A cysteine sits on a helix of the Smr domain-containing protein from a Lachnospiraceae bacterium, beside a patch of aliphatic side chains with arginines around its rim. That surface was the site for a 63-residue minibinder. All structures and outcomes here came from computational prediction, and none was measured.

Target sequence: MEERIKLVLSETDVERMDFTVEDVVTVNVHGLSRSAMVRLLKNVACICRQSFTMRIIHGFNHGTILKDTVRTEGIFSRTYKIVPDQTNPGVTMLVFA

Starting binder: NPLTEQYWEFAYAYTMGMKEKNERKIKKYEAMDSSKFRDMTIAFLNYFLGFLKGELAKLEAQQ

Here is the predicted structure of the unmutated complex.
């Protein structure tokens, strides 16, 4: 996953990511517009063809646009579940089948 | 899809830029001597290019 992401995504986009947990791609979307976040997340979901979890750090304190967008069904063409983090309201898991 | 004109312009430019960059990378690897790694890399780049073209087609249809 990491090697292919780094091949096609910008260095700035890759700097938002963490790959330390196996089969999890963590993406910090703080500061992105809704449109920039959607484009980035769609690209990651396309690149990572296998079953994986996208762990999205979007925040919640100063508006909910990113949170609400990530938790909207049908953004991604792949089969997935939306799993809000139980302990951190600024985090959402997308579990791709 | 509640796209604004500003969102569409950003999404189109971002995706087009990625497509053009990906096309340049394919040409770079195609100029290299054949190897298993090179051939697999070209196959992946073509896969991602197909996705980017599909996304551009969707964006164009929203106009």
């Amino acid at each position: 996953m990491e090697e292919r992401i780094k091949l096609v995504l910008s260095e700035t986009d890759v700097e938002r990511m963490d790959f330390t947990v196996e089969d999890v791609v963590t993406v910090n979307v703080h500061g992105l517009s809704r449109s920039a976040m959607v484009r980035l997340l769609k690209n990651v979901a396309c690149i990572c063809r296998q079953s994986f979890t996208m762990r999205i750090i979007h925040g919640f304190n100063h508006g909910t646009i990113l949170k609400d967008t990530v938790r909207t069904e049908g953004i991604f063409s792949r089969t997935y579940k939306i799993v809000p983090d139980q302990t951190n309201p600024g985090v959402t898991m997308l579990v791709f089948a | 899809n509640p796209l604004t004109e500003q969102y569409w312009e950003f999404a189109y430019a971002y995706t087009m830029g990625m497509k053009e960059k990906n096309e340049r990378k394919i040409k770079k690897y195609e100029a290299m001597d054949s190897s298993k790694f090179r051939d697999m890399t070209i196959a992946f780049l073509n896969y991602f290019l197909g996705f980017l073209k599909g996304e551009l087609a969707k964006l164009e249809a929203q106009q």

The binder's first helix ran past target Ser35, Ala36 and Arg39 toward Leu7. Its second laid Phe44, Tyr47, Phe48 and Phe51 over the area around target Val8, Cys46 and Ile47. Each variant was built on the best design so far, the incumbent, and judged against it.

## Round 1: position 25

Lys25Leu gave a far better predicted binder and became the incumbent. On the first helix, the lysine had hydrogen-bonded to the backbone of target Leu7, whereas leucine packed against that residue. Binder Met18 and Lys21 also gained contacts along target Val8 and Leu9, suggesting that the nonpolar pairing seated this whole stretch more closely.

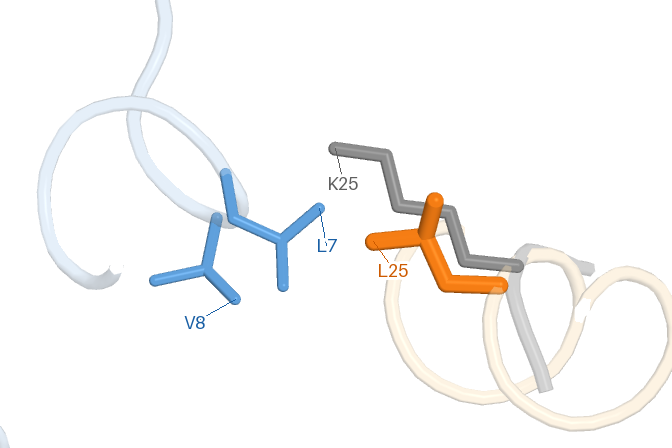
Lys25Leu beside target Leu7 and Val8, with the old side chain gray, the new one orange and target residues blue. Dashes in these pictures mark polar contacts in a single prediction; the text counts only contacts that most of the models share.

## Round 2: position 18

For Met18Leu, the model expected binding to rise, and the substitution was kept. Methionine had touched target Leu9 and Asn43, while leucine touched only Leu9. Nearby, binder Lys21 gained a hydrogen bond to the backbone of target Leu7. A less flexible side chain may have cost less to order against the loop.

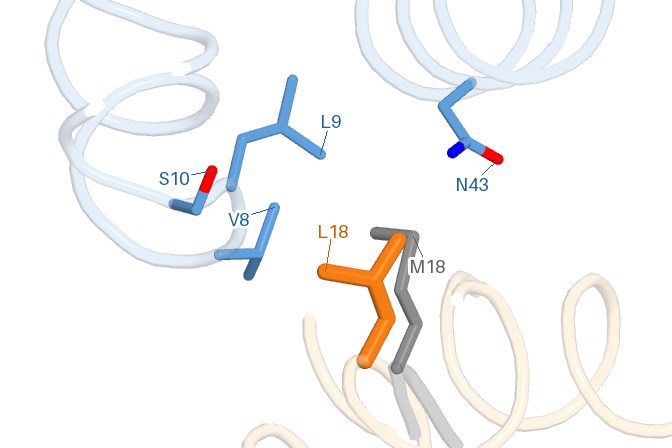
Met18Leu with target Val8, Leu9, Ser10 and Asn43.

## Round 3: positions 47 and 59

The Tyr47Phe + Leu59Ala variant was predicted to bind far less strongly than the incumbent. It could not be placed reliably, so its contacts were unknown. Phenylalanine lacks the hydroxyl with which Tyr47 presumably bonded to the backbone of target Cys46, while Leu59 had only grazed target Arg39. That made position 47 the likelier cause, though neither substitution was tested alone.

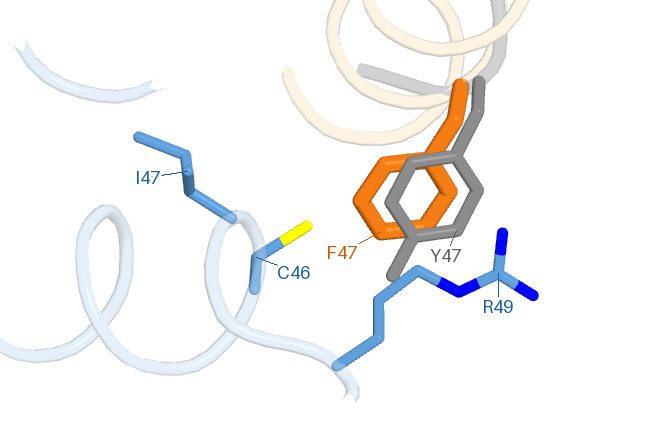
Tyr47Phe laid onto the earlier design's pose, with target Cys46, Ile47 and Arg49.

## Round 4: positions 7 and 48

Tyr7Glu + Phe48Tyr was predicted to enhance affinity, and both were carried forward. Glu7 still lay against target Ser35 and added a salt bridge to Arg34. Tyr48 kept the ring's packing on target Val8, Cys46 and Ile47, and turned its contact with Asn43 into a hydrogen bond. Either new polar interaction could have helped.

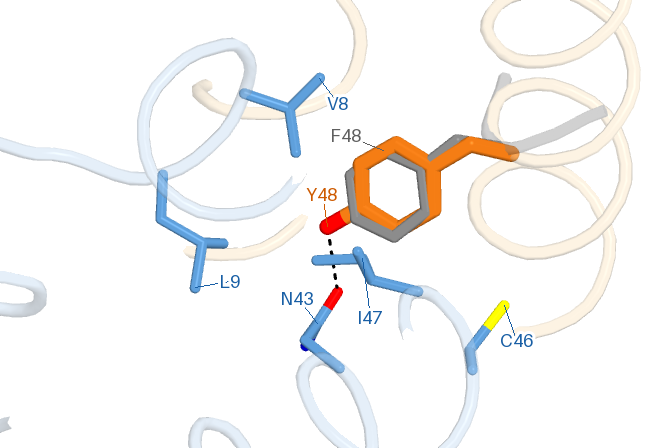
Phe48Tyr among target Val8, Asn43, Cys46 and Ile47.

## Round 5: positions 14 and 44

With Tyr14Asn + Phe44Trp, computed affinity diminished versus the incumbent. The short asparagine lost the tyrosine's hydrogen bond to target Asp13 and scarcely reached Arg39. Tryptophan met the same target residues as Phe44, namely Arg4, Val8 and Ile47. Binder Leu18 also slipped off target Leu9. The losses pointed toward position 14, without clearing the bulkier ring.

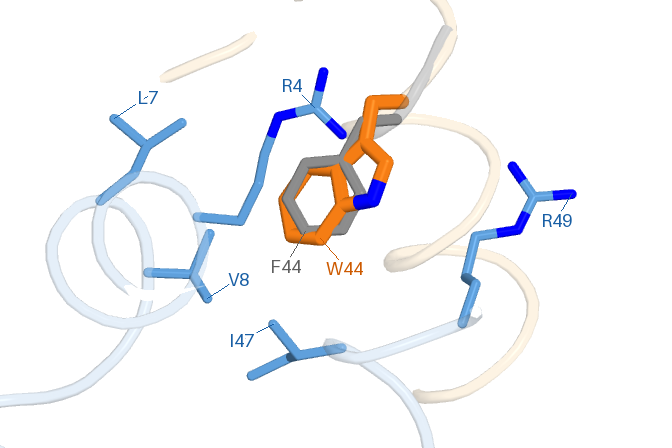
Phe44Trp with target Arg4, Val8 and Ile47.

## Round 6: position 11

Ala11Tyr made a worse binder in the model. Alanine had rested against target Arg39, and tyrosine added packing and a backbone hydrogen bond at target Ala36. However, binder Phe10 lost its own contact there, and Glu7 lost its bridge to target Arg34. The large ring seemed to gain its contacts at its neighbours' expense.

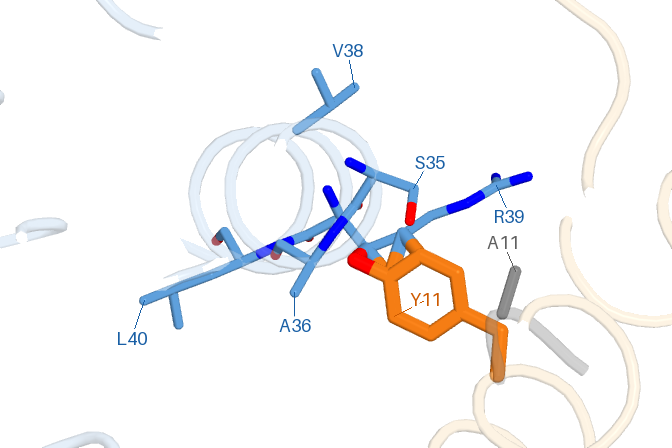
Ala11Tyr facing target Ser35, Ala36 and Arg39.

## Round 7: positions 11 and 44

For Ala11Ile + Phe44Tyr, binding was expected to fall. Ile11 reached target Ser35 as well as Arg39, while Tyr44 traded packing on target Val8 for a hydrogen bond to the Ile47 backbone. The bridge from Glu7 to target Arg34 disappeared again. Crowding at position 11 would fit both larger residues, although the added hydroxyl at 44 may have contributed.

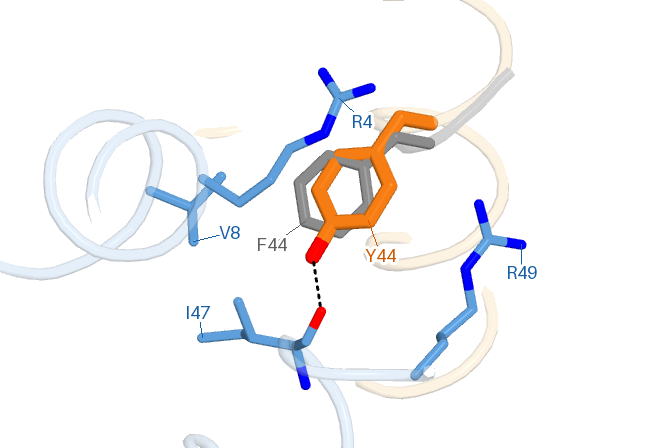
Phe44Tyr with target Arg4, Val8, Ile47 and Arg49.

## Round 8: position 48

The Tyr48Asn variant was modelled as binding less strongly than the incumbent. Asparagine only brushed target Val8, Cys46 and Ile47, which the ring had covered, and made no hydrogen bond to Asn43. Binder Tyr47 also lost its bond to the target backbone. A small polar residue apparently left this largely nonpolar patch underfilled.

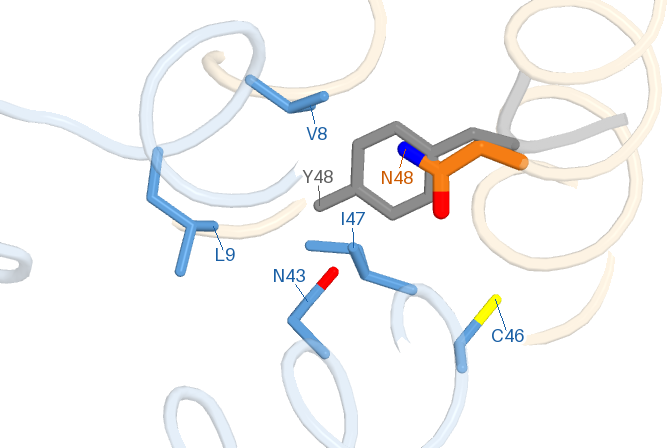
Tyr48Asn opposite target Val8, Asn43, Cys46 and Ile47.

## Round 9: positions 21 and 48

Lys21Val + Tyr48Phe was predicted to reduce affinity sharply, and no trustworthy complex emerged. A valine side chain cannot replace the lysine's hydrogen bonds to the backbone of target Leu7 and Leu9, nor can phenylalanine bond to target Asn43. Since earlier incumbents had accommodated Phe48, suspicion fell mainly on losing Lys21, though that remained an inference.

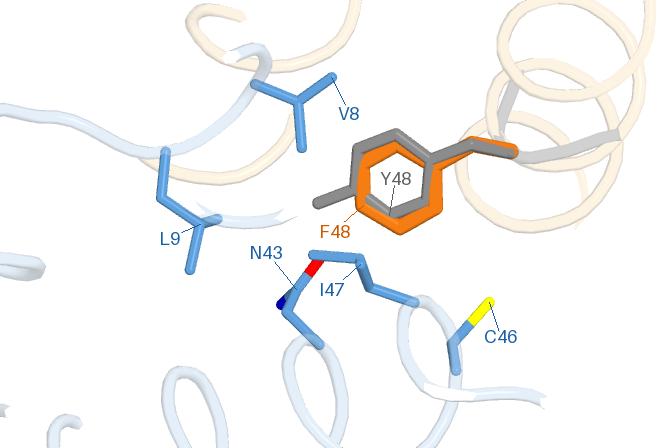
Tyr48Phe superimposed on the earlier design's pose, with target Val8, Asn43, Cys46 and Ile47.

## Round 10: position 18

Leu18Phe left predicted affinity below the incumbent's. The ring kept the leucine's contact with target Leu9 and added Ser10, so the contacts did not explain the decline. Given that leucine had also outranked methionine, a compact, branched shape may have suited this loop better than a longer or bulkier one.

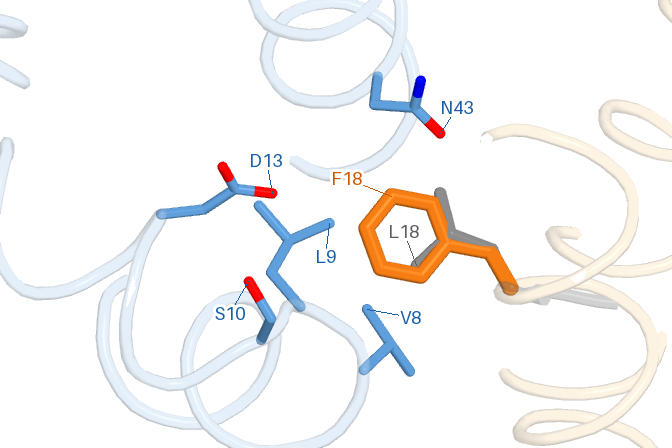
Leu18Phe beside target Val8, Leu9, Ser10 and Asp13.

## Round 11: positions 10 and 43

Phe10Asp + Ala43Glu produced a better predicted binder and the next incumbent. Asp10 gave up the ring's packing on target Ala36 and only skimmed Arg39. Glu43 formed a salt bridge with target Arg49, where alanine had made no lasting contact. Bridges from binder Glu7 to target Arg34 and from binder Glu55 to target Arg39 were lost. Extra negative charge plausibly suited the basic rim, but the credit could not be divided.

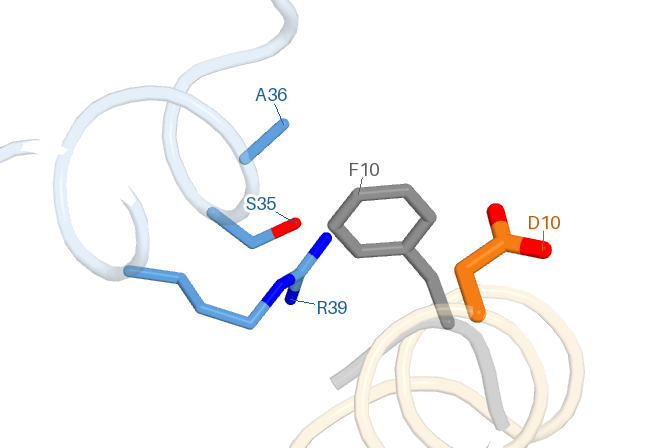
Phe10Asp near target Ser35, Ala36 and Arg39.

## Round 12: position 21

For Lys21Arg, the model expected binding to hold, and the incumbent stayed. Arginine still lay against target Val8 and bonded to the Leu7 backbone, while the bond to Leu9 shifted to Val8. Either long hydrogen-bond donor appeared able to serve this stretch of main chain.

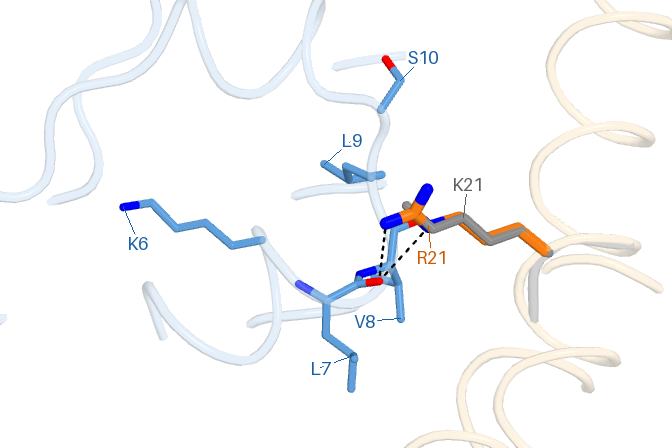
Lys21Arg along target Leu7, Val8 and Leu9.

## Round 13: position 22

The Asn22Thr variant was computed to bind about as strongly as the incumbent and was not kept. Both side chains made only glancing contact with target Val8, as befits a peripheral position. Small shifts in the contacts of binder Lys21 and Phe44 had no evident net effect.

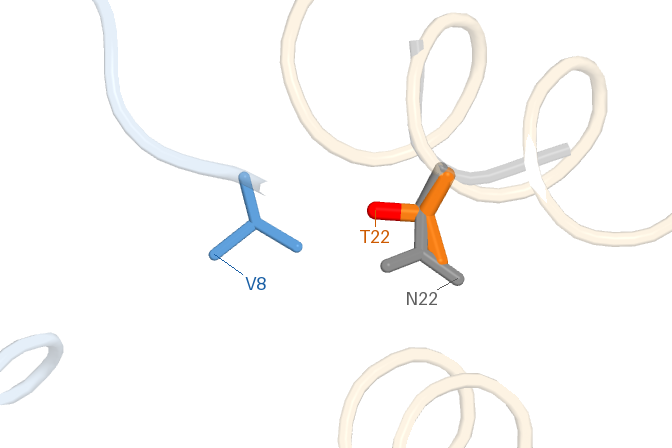
Asn22Thr next to target Val8.

## Round 14: position 52

Leu52His was predicted to preserve affinity, so leucine remained. Neither residue did more than brush target Asn43 from the second helix, which probably explained why a marked change in polarity mattered so little.

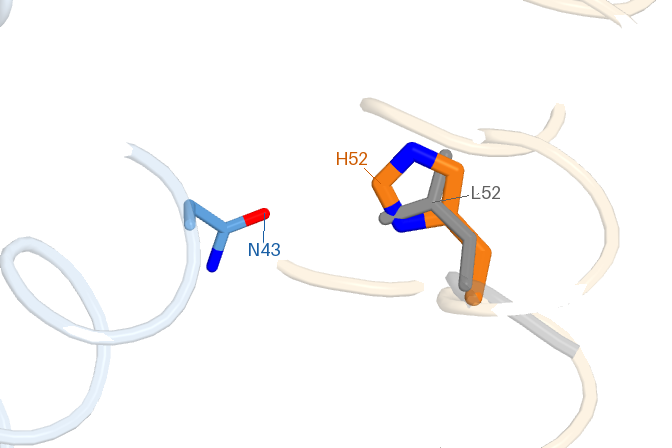
Leu52His near target Asn43.

## Round 15: positions 22 and 47

With Asn22Thr + Tyr47His, modelled affinity was retained, and the incumbent stood. Thr22 again stayed at the margin of target Val8. Histidine reproduced the tyrosine's packing on target Cys46 and Arg49, along with its hydrogen bond to the Cys46 backbone. Set beside round 3, this supported the idea that position 47 needed a ring able to donate a hydrogen bond.

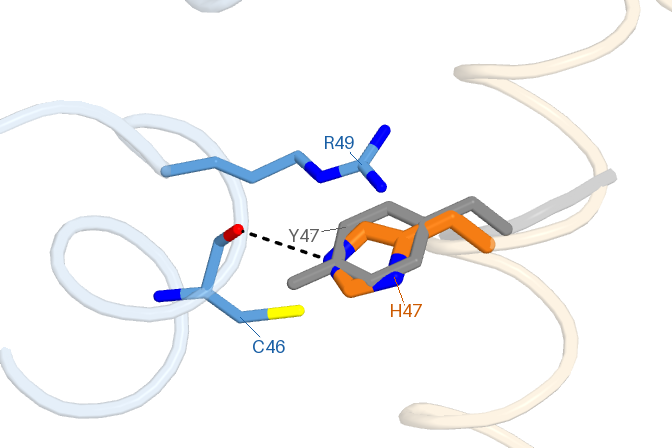
Tyr47His with target Cys46 and Arg49.

## Round 16: position 48

Tyr48Lys yielded a worse predicted binder. Lysine kept the hydrogen bond to target Asn43 and the contacts with Cys46 and Ile47, but lost Val8. As with Asn48, binder Tyr47 lost its bond to the target backbone. The ring at 48 therefore seemed both to cover the patch and to steady its neighbour.

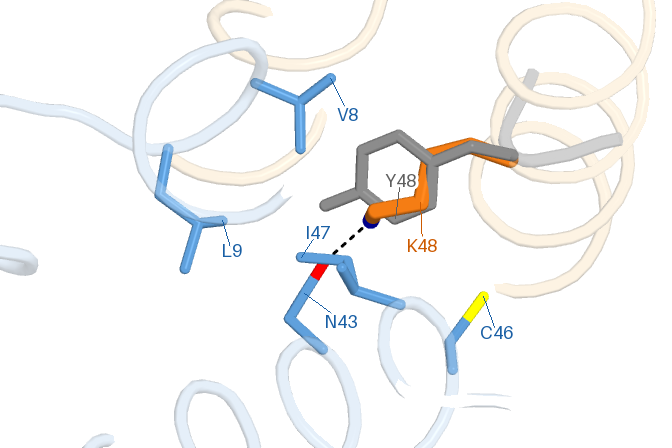
Tyr48Lys among target Val8, Asn43, Cys46 and Ile47.

## Round 17: position 37

For Phe37Lys, binding was expected to stay level, and the substitution was not adopted. Phenylalanine had had no consistent partner, whereas lysine formed a salt bridge with target Glu3. Meanwhile, binder Phe51 lost contact with target Lys42. These changes may have cancelled, or an outlying ion pair competing with water may have been worth little.

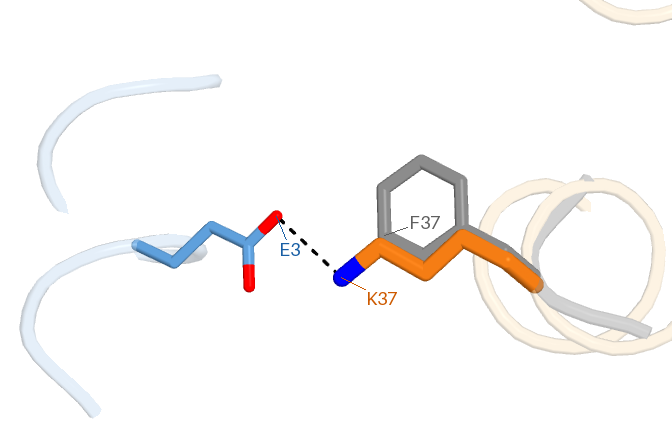
Phe37Lys and target Glu3.

## Round 18: positions 18 and 51

The Leu18Thr + Phe51Trp variant was predicted to bind about as strongly as the incumbent, which kept its place. Threonine gave up the packing on target Leu9 and hardly reached Val8. Tryptophan covered target Lys42, Asn43 and Cys46, just as phenylalanine had. Both substitutions could have been neutral, or one could have offset the other.

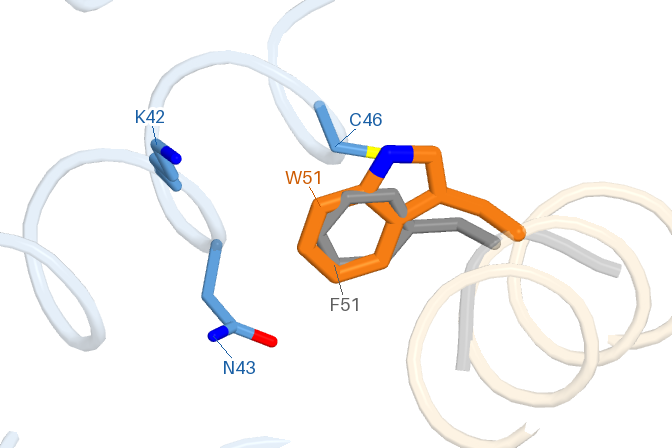
Phe51Trp over target Lys42, Asn43 and Cys46.

## The overall best and the target's preferences

The best design was the incumbent from round 11, carrying Tyr7Glu + Phe10Asp + Met18Leu + Lys25Leu + Ala43Glu + Phe48Tyr. It was predicted to bind far better than the starting design, with a confidently modelled interface.

Final binder: NPLTEQEWEDAYAYTMGLKEKNERLIKKYEAMDSSKFRDMTIEFLNYYLGFLKGELAKLEAQQ

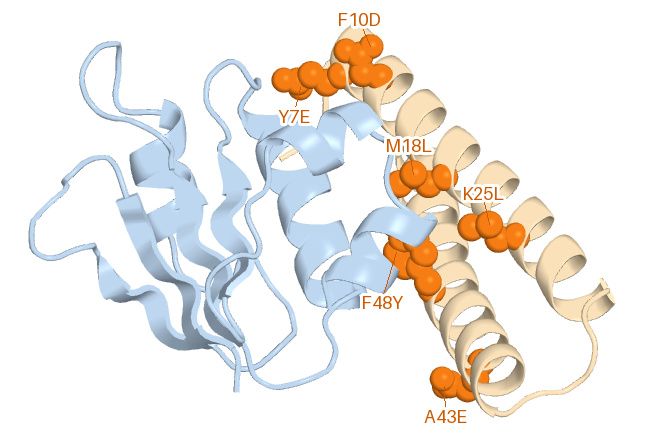
The final complex, with the target pale blue, the binder pale orange and side chains that differ from the start as orange spheres.

On the binder's second helix, the predictions favored an aromatic cluster over target Val8, Asn43, Cys46 and Ile47. It comprised phenylalanine at 44, a hydrogen-bonding ring such as tyrosine or histidine at 47, tyrosine at 48 and an aromatic residue at 51. On the first helix, they favored leucines at 25 and 18 against target Leu7 and Leu9, with lysine or arginine at 21 to bond to the target backbone. They also favored keeping a small Ala11 against target Arg39 and Tyr14 within reach of target Asp13. Acidic residues at binder positions 7, 10 and 43 appeared to suit the basic rim, although each arrived with a second substitution and only Glu43 ended in a salt bridge.

The predictions argued against bulk at binder position 11, phenylalanine at 18 and loss of the ring at 48. Less directly, through paired substitutions, they discouraged removing the hydrogen bonds made by positions 14, 21 and 47, or enlarging Phe44. Added contacts alone were a poor guide, since several variants gained them with no rise in predicted affinity.